# Tuning a minibinder against a Leptotrichia wadei methyltransferase

The target is a type 11 methyltransferase from Leptotrichia wadei, possibly just one domain of the full protein. The site combines an exposed β-strand near the N-terminus, neighboring strands and an aromatic-rich helical patch.

Target sequence: MKKDGIFITQQIGAENDRERVEILLPEYKDLPYSEHYLNIKQQEISEQGFEILESGETFQPIKFSDTVALVWFAKIIEWEFPNFSVKSHLDNLYKIQEIIEANGAVEGRIHRFYIVGKKI

Starting 90-residue minibinder: QRPDERIEVTVLSRTADEIRLLVRAYAVDDDGEILLFEDRVTVKKKDGVPVYIEPENGFGIMDMHYFLDPEDATLTVITPSGKTYTLDLN

Backbone model:
Amino acid sequence: MKKDGIFITQQIGAENDRERVEILLPEYKDLPYSEHYLNIKQQEISEQGFEILESGETFQPIKFSDTVALVWFAKIIEWEFPNFSVKSHLDNLYKIQEIIEANGAVEGRIHRFYIVGKKI
Amino acid sequence: QRPDERIEVTVLSRTADEIRLLVRAYAVDDDGEILLFEDRVTVKKKDGVPVYIEPENGFGIMDMHYFLDPEDATLTVITPSGKTYTLDLN
Repeated sequence: MKKDGIFITQQIGAENDRERVEILLPEYKDLPYSEHYLNIKQQEISEQGFEILESGETFQPIKFSDTVALVWFAKIIEWEFPNFSVKSHLDNLYKIQEIIEANGAVEGRIHRFYIVGKKI
Repeated sequence: QRPDERIEVTVLSRTADEIRLLVRAYAVDDDGEILLFEDRVTVKKKDGVPVYIEPENGFGIMDMHYFLDPEDATLTVITPSGKTYTLDLN
């Protein structure tokens, strides 16, 4: 990137949707993408010769109540749901549905961050 | 494996001071498309030169990256799979 170029990244953070992922895929004990936090990525970008101009990180509470939508998302966004299939995870889908029926929803978080950097 | 991706950039307005954009990206498969990312992004200009880009950090279940080149007056939008779209800011 040329000097004075502006780089922007908007990323899904490591804690995005972890509440559902831990129920659906209990075999994955560690956070996927454990480096996807603002402070870690900001340091990496700064070490690559960028001045950090702006950044932000949010952990927005959200309620999930649609297990059919989860199946669809999990087939498409594989980086959040590694090795998911309906056949192999059907019992865990029922666990999520039981929570929804008992509590109205699975409570979760949307974790996102962004960084604006200028090449020095 | 990541799905195939399509970038859609719509210019909402162009003025002497700024360019306002709607940036969308979709996962694409044989059955159709699903919106994975949407943000409104403003390119700010100083004396006709694009010097800053400001995201609103809107909807996204996919990462998105941007490179603003003030000298060439271009904005490049890049998906995690490496799909790109380059906009002339002049």

At the start, binder strand 5 pairs backbone to backbone with target Ile6, Ile8 and Gln10. The loop before it reaches target Arg112, and binder Ile34 rests against the helical patch at Trp72, Phe73 and Ile76.

All structures and outcomes here come from computation, so "favorable" describes a predicted interface and not a measured affinity. Mutations are always in the binder, and each variant is compared with the template, meaning the best design so far.

## p.Ile61Leu + p.Tyr66Thr + p.Glu71Asp

This variant is computed to be strongly unfavorable, and no reliable binding pose emerges. In the template, loop residue Ile61 lies against target Phe73 and Ile77, while Glu71 only grazes target Lys2. Tyr66, on the pairing strand, covers target Ile8 and Gln10 and hydrogen bonds to the latter. Threonine cannot span that surface, which makes it a plausible culprit, although the mutations are not tested separately.

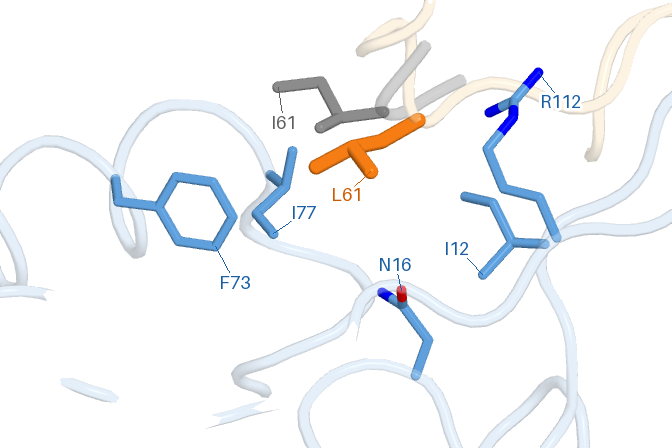
The p.Ile61Leu site, with the old side chain gray, the new one orange and target residues, including Phe73, Ile77 and Arg112, blue. Only one of the repeated predictions is pictured each time, with dashes for its possible hydrogen bonds; only those that persist from model to model count as bonds in the text.

## p.Arg2Ser + p.Asp63Leu

The pair is computed to be unfavorable by a wide margin, again without a credible pose. Binder Arg2 normally lies on target Trp79, and serine is much shorter. Asp63, just before strand 5, contacts target Gln11 and hydrogen bonds to the backbone of Ile12. A leucine side chain cannot make that bond, so either loss could matter.

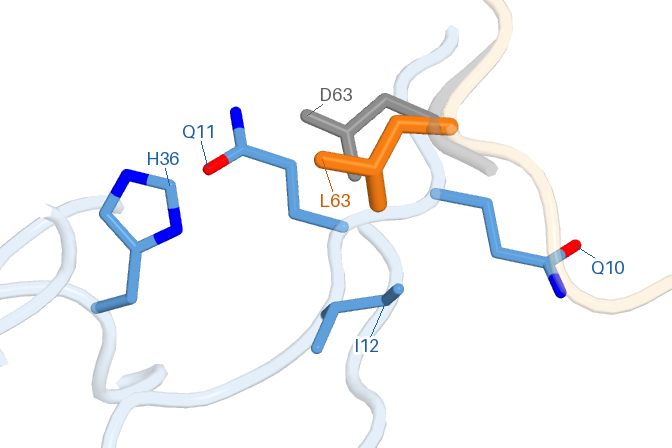
Close-up of p.Asp63Leu with target Gln10, Gln11, Ile12 and His36.

## p.Gln1His + p.Ile34Met + p.Tyr66Val

Together these are computed to be highly unfavorable, leaving the binder's placement uncertain. The template's Gln1 uses its backbone to bond to target Glu78, and Ile34, in strand 3, sits on the helical patch. Methionine is greasy too, but more flexible. Valine at 66 suits a β-strand yet, like threonine, lacks the ring that covers target Ile8. That shared loss is suggestive without proving anything.

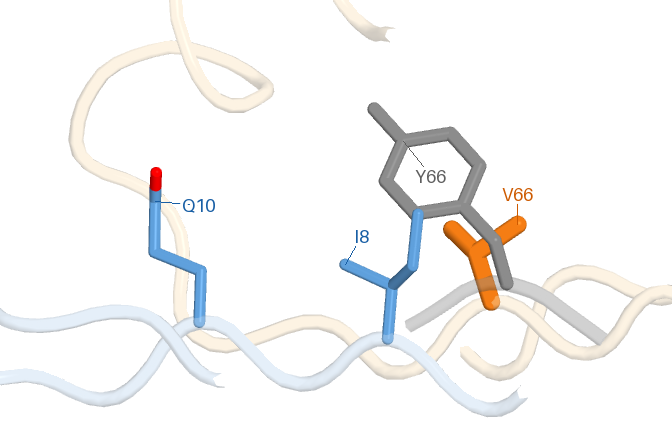
The p.Tyr66Val mutation beside target Ile8 and Gln10.

## p.Ile53Met

This mutation is computed to be neutral, so the template stays. Both isoleucine and methionine reach from binder strand 4 to target Ile8, and nearby Pro55 picks up a contact with target Gln10. The spot apparently accepts either hydrophobic shape.

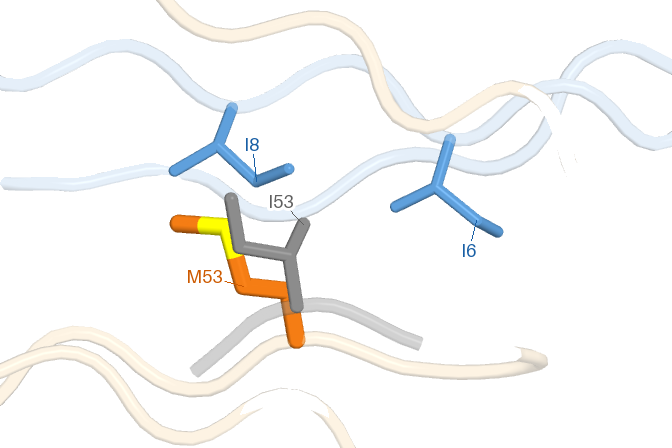
Close-up of p.Ile53Met with target Ile6 and Ile8.

## p.Pro3Gln + p.Asp63Tyr

The combination is computed to be very unfavorable. Binder Pro3 only brushes target Ile76 and Trp79, and glutamine finds no lasting partner. Tyr63 contacts target Gln11, Ile12 and Tyr33, but gives up the aspartate's hydrogen bond to the Ile12 backbone. Binder Phe37 and Asp39 also let go of target Gln10. Both replacements of Asp63 remove the same bond, hinting that it is worth more than extra bulk, though each comes with another mutation.

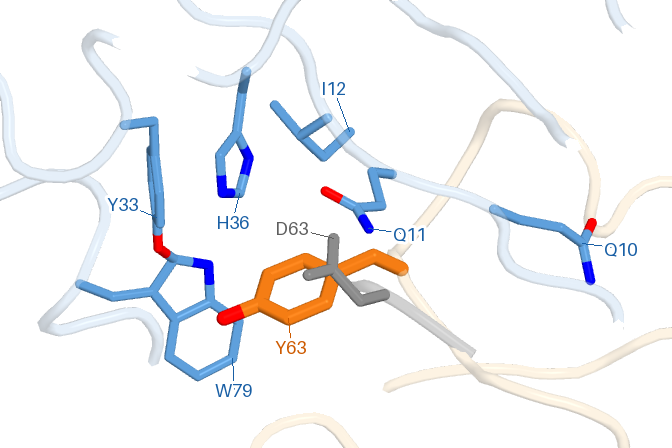
The p.Asp63Tyr site, showing target residues including Gln11, Ile12 and Tyr33.

## p.Gln1His + p.His65Tyr + p.Phe67Val

Here the change is computed to be essentially neutral and is not kept. Binder His1 loses the backbone bond to target Glu78. On strand 5, Tyr65 trades histidine's hydrogen bond to target Thr9 for packing against Phe7 and Thr9, while Val67 still reaches target Met1. These positions seem tolerant, unless gains and losses cancel. The result also makes p.Gln1His a less likely cause of the earlier collapse.

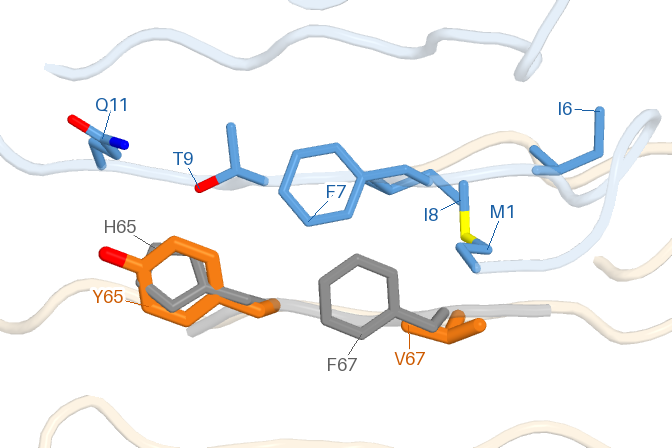
Close-up of p.His65Tyr + p.Phe67Val with target Met1, Phe7 and Thr9 among the residues drawn.

## p.Met62Phe

On its own, this mutation is computed to be unfavorable. Binder Met62 is in the loop before strand 5, in faint contact with target Gln10, Ile12 and Arg112. Phenylalanine instead settles against target Trp79. An aromatic pairing sounds attractive, and the contacts do not explain the drop. Perhaps the rigid ring fits this loop poorly.

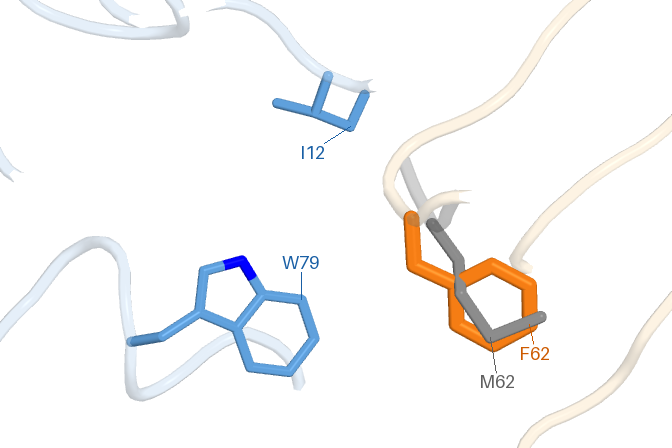
The p.Met62Phe mutation with target Ile12 and Trp79.

## p.Ile34Phe + p.Pro70Asn

This variant is computed to be neither favorable nor unfavorable, and the template is unchanged. Binder Phe34 keeps target Trp72 but loses Phe73 and Ile76, while binder Pro3 now contacts Ile76. Just past strand 5, Asn70 makes only a glancing contact with target Asp4, where proline rested. Neither original side chain looks indispensable.

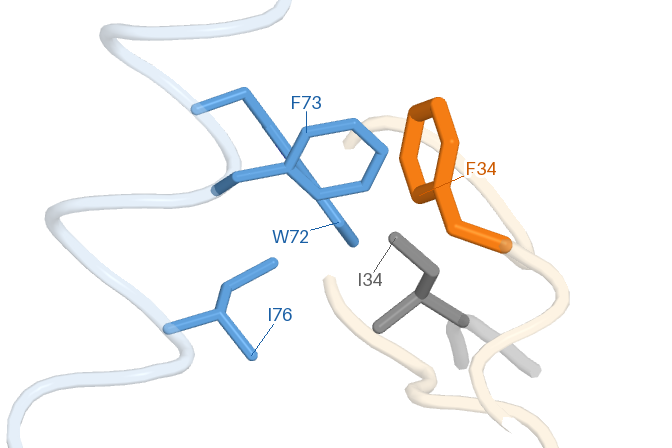
Close-up of p.Ile34Phe with target Trp72, Phe73 and Ile76.

## p.His65Asn

This single mutation is computed to be favorable and enters the template. Like histidine, binder Asn65 hydrogen bonds to target Thr9, but it also packs against that residue. A compact amide may simply fit better beside the threonine, whereas tyrosine offered packing without the bond. Elsewhere, binder Leu36 gains target Trp79, while Ile61 loses target Phe73 and Tyr66 stops packing on target Gln10.

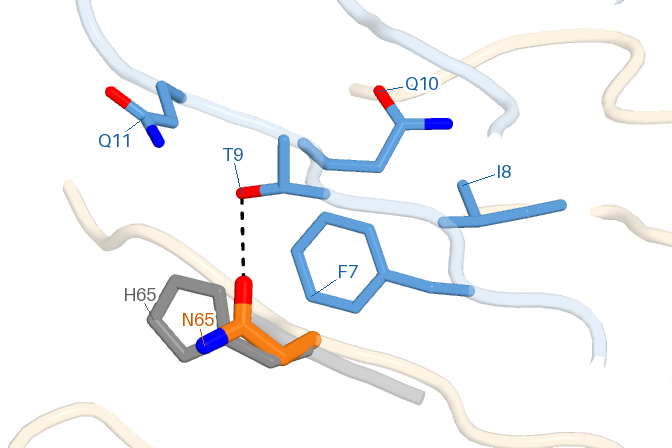
The p.His65Asn site beside target residues Phe7 through Gln11.

## p.Ile34Met + p.Leu68Met + p.Pro70Leu

Against the Asn65 template, this set is computed to be severely unfavorable, with no dependable pose. Binder Ile34 had been contacting target Phe73 and Ile76, and Pro70 target Asp4. Leu68 pairs its backbone with target Ile6 and lays its side chain on it. All the replacements are hydrophobic, so shape or flexibility may be the issue. Methionine at 34 has now appeared in two collapses, but never alone.

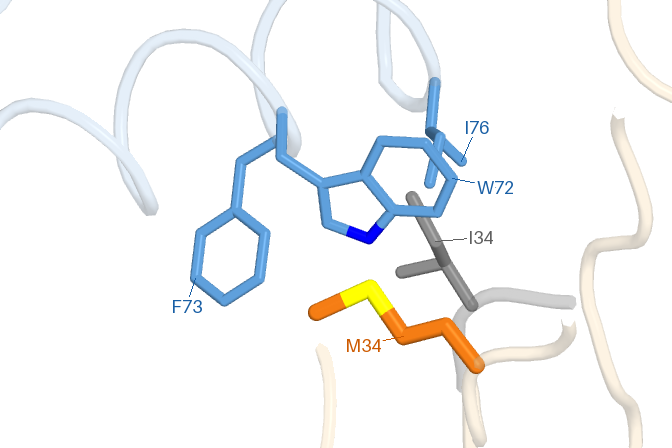
Close-up of p.Ile34Met with target Trp72, Phe73 and Ile76.

## p.Ile53Val + p.Leu68Glu

These mutations are computed to be strongly unfavorable, and the complex cannot be placed with confidence. Valine shortens the binder side chain that reaches target Ile8. Glutamate puts a charge where Leu68 covered target Ile6, and shielding a carboxylate from water is costly. Since the variant with Met68 also fares badly, leucine's shape may matter as well as its hydrophobicity, though neither variant isolates it.

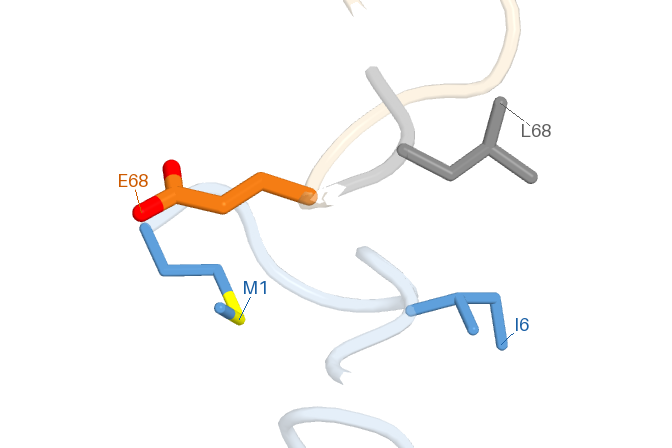
The p.Leu68Glu mutation with target Met1 and Ile6.

## p.Asp72Ser

The effect is computed to be neutral, and Asp72 stays. Serine abandons this binder loop's salt bridge to target Lys2 and forms no stable contact in its place. The bridge probably contributes little, perhaps because binder Asp69 already pairs with that lysine.

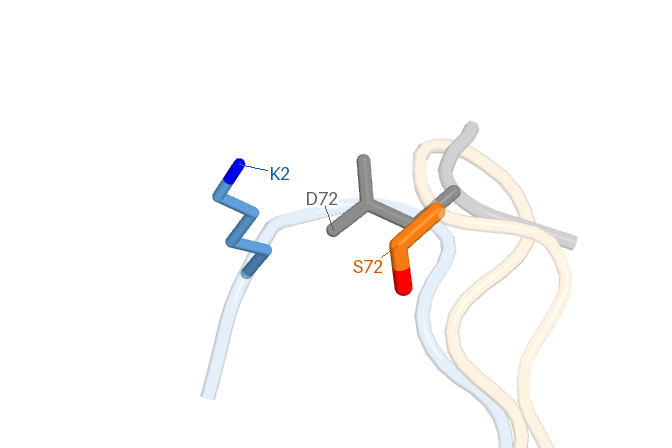
Close-up of p.Asp72Ser with target Lys2.

## p.Phe67Met

This swap is computed to make no real difference and is left behind. Binder Phe67 touches target Met1 and Gly5, whereas methionine keeps only Met1, with small contact gains and losses elsewhere. Together with the earlier valine, this suggests that position 67 does not need an aromatic ring.

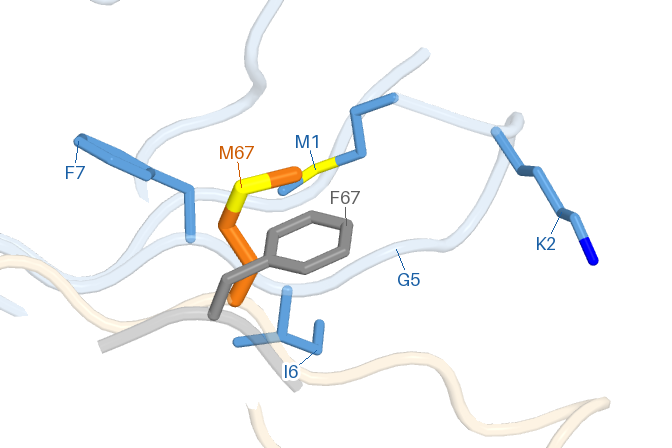
The p.Phe67Met site with target residues including Met1, Gly5 and Ile6.

## p.Gly60Gln + p.Ile61Glu + p.Tyr66Trp

The trio is computed to be favorable and becomes the new template, alongside Asn65. Binder Gly60 offered only a backbone bond to target Arg112. Gln60 retains it, adds a hydrogen bond to the backbone of target Gln10, and packs against Gln10, Ile12 and Arg112.

Binder Glu61 gives up isoleucine's contacts with target Ile77 and Trp79 for a salt bridge with Arg112. Trp66 preserves the strand pairing and the cover over target Ile8, and hydrogen bonds to Gln10. The loop now seems better matched to its polar surroundings, but credit belongs to the set as a whole.

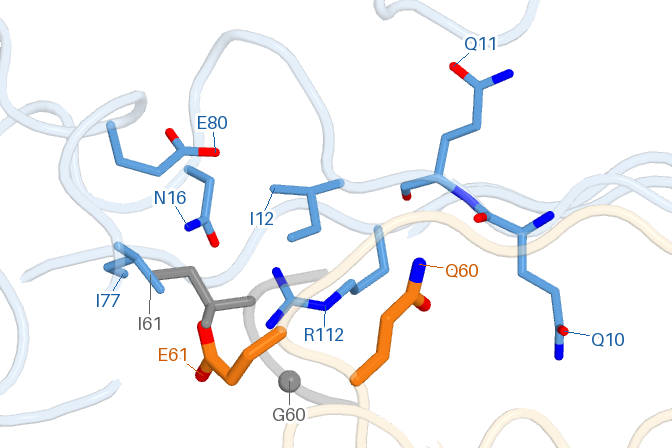
Close-up of p.Ile61Glu + p.Gly60Gln with target residues including Gln10, Ile12 and Arg112.

## p.Ile34His + p.Tyr52Arg

This pair is computed to be heavily unfavorable. The more polar binder His34 keeps target Ile76 but loses Trp72. In strand 4, Tyr52 lay on target Leu53 and hydrogen bonded to target Glu54. Arginine might be expected to form a salt bridge there, yet it hardly reaches the glutamate. Binder Phe37, Asp39 and Asn57 also lose their contacts with target Gln10, suggesting a wider disturbance that either mutation could cause.

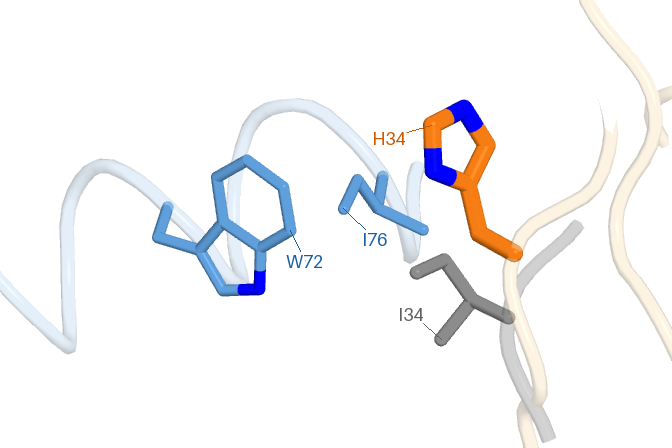
The p.Ile34His mutation with target Trp72 and Ile76.

## p.Asp29Lys + p.Asp39Ser

This variant is computed to be favorable, and both mutations are kept. Binder Asp29, in strand 2, had no consistent target contact. Lysine forms a salt bridge with target Glu78 and a hydrogen bond to the backbone of Ile76, so its length and positive charge appear to suit this acidic stretch.

Ser39 drops the aspartate's hydrogen bond to target Gln10, and binder Asn57 loses its bond there too. Meanwhile, binder Arg2 gains a salt bridge with target Glu80, and Ala27 meets target Trp79. Lys29 is the more obvious explanation, but it is not tested alone.

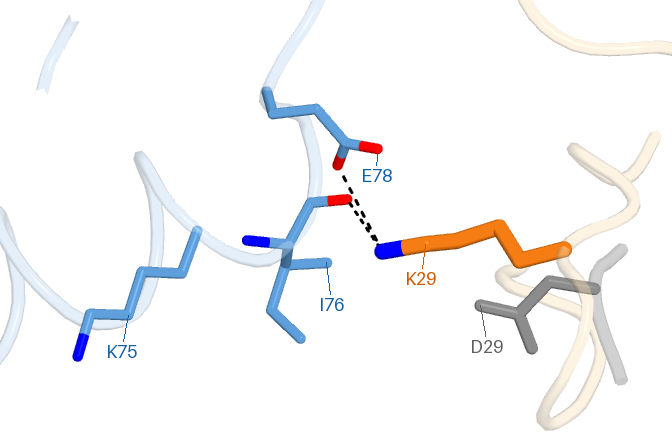
Close-up of p.Asp29Lys with target Lys75, Ile76 and Glu78.

## The resulting design

The best design carries p.Asp29Lys + p.Asp39Ser + p.Gly60Gln + p.Ile61Glu + p.His65Asn + p.Tyr66Trp. It is computed to be far more favorable than the start, and its interface is predicted with confidence.

Final sequence: QRPDERIEVTVLSRTADEIRLLVRAYAVKDDGEILLFESRVTVKKKDGVPVYIEPENGFQEMDMNWFLDPEDATLTVITPSGKTYTLDLN

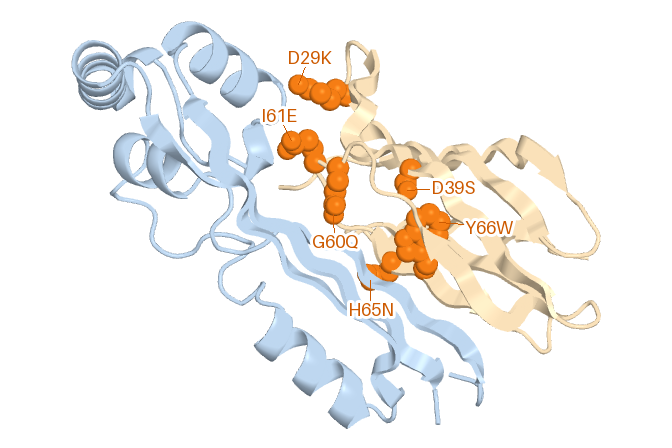
The final complex, with the target pale blue, the binder pale orange and side chains that differ from the start as orange spheres.

## What this target wants from a binder

The predictions favor a strand that pairs binder positions 64, 66 and 68 with target Gln10, Ile8 and Ile6. Along it, they favor a large aromatic at 66, leucine at 68 and a compact hydrogen-bonding residue at 65, with asparagine the one gain shown by a lone mutation. Asp63 holds the target backbone at Ile12.

Around that strand, the favored designs answer the target's polar groups, with Gln60 and Glu61 at target Arg112 and Lys29 at target Glu78. They also retain Ile34 on the helical patch, Tyr52 beside target Glu54 and a hydrophobic residue at 53 against target Ile8. Positions 67 and 72 look forgiving.

The predictions argue directly against phenylalanine at 62. More tentatively, because the evidence comes from combined mutations, they argue against shrinking residue 66, replacing Asp63 or Leu68, and placing methionine or histidine at 34 or arginine at 52.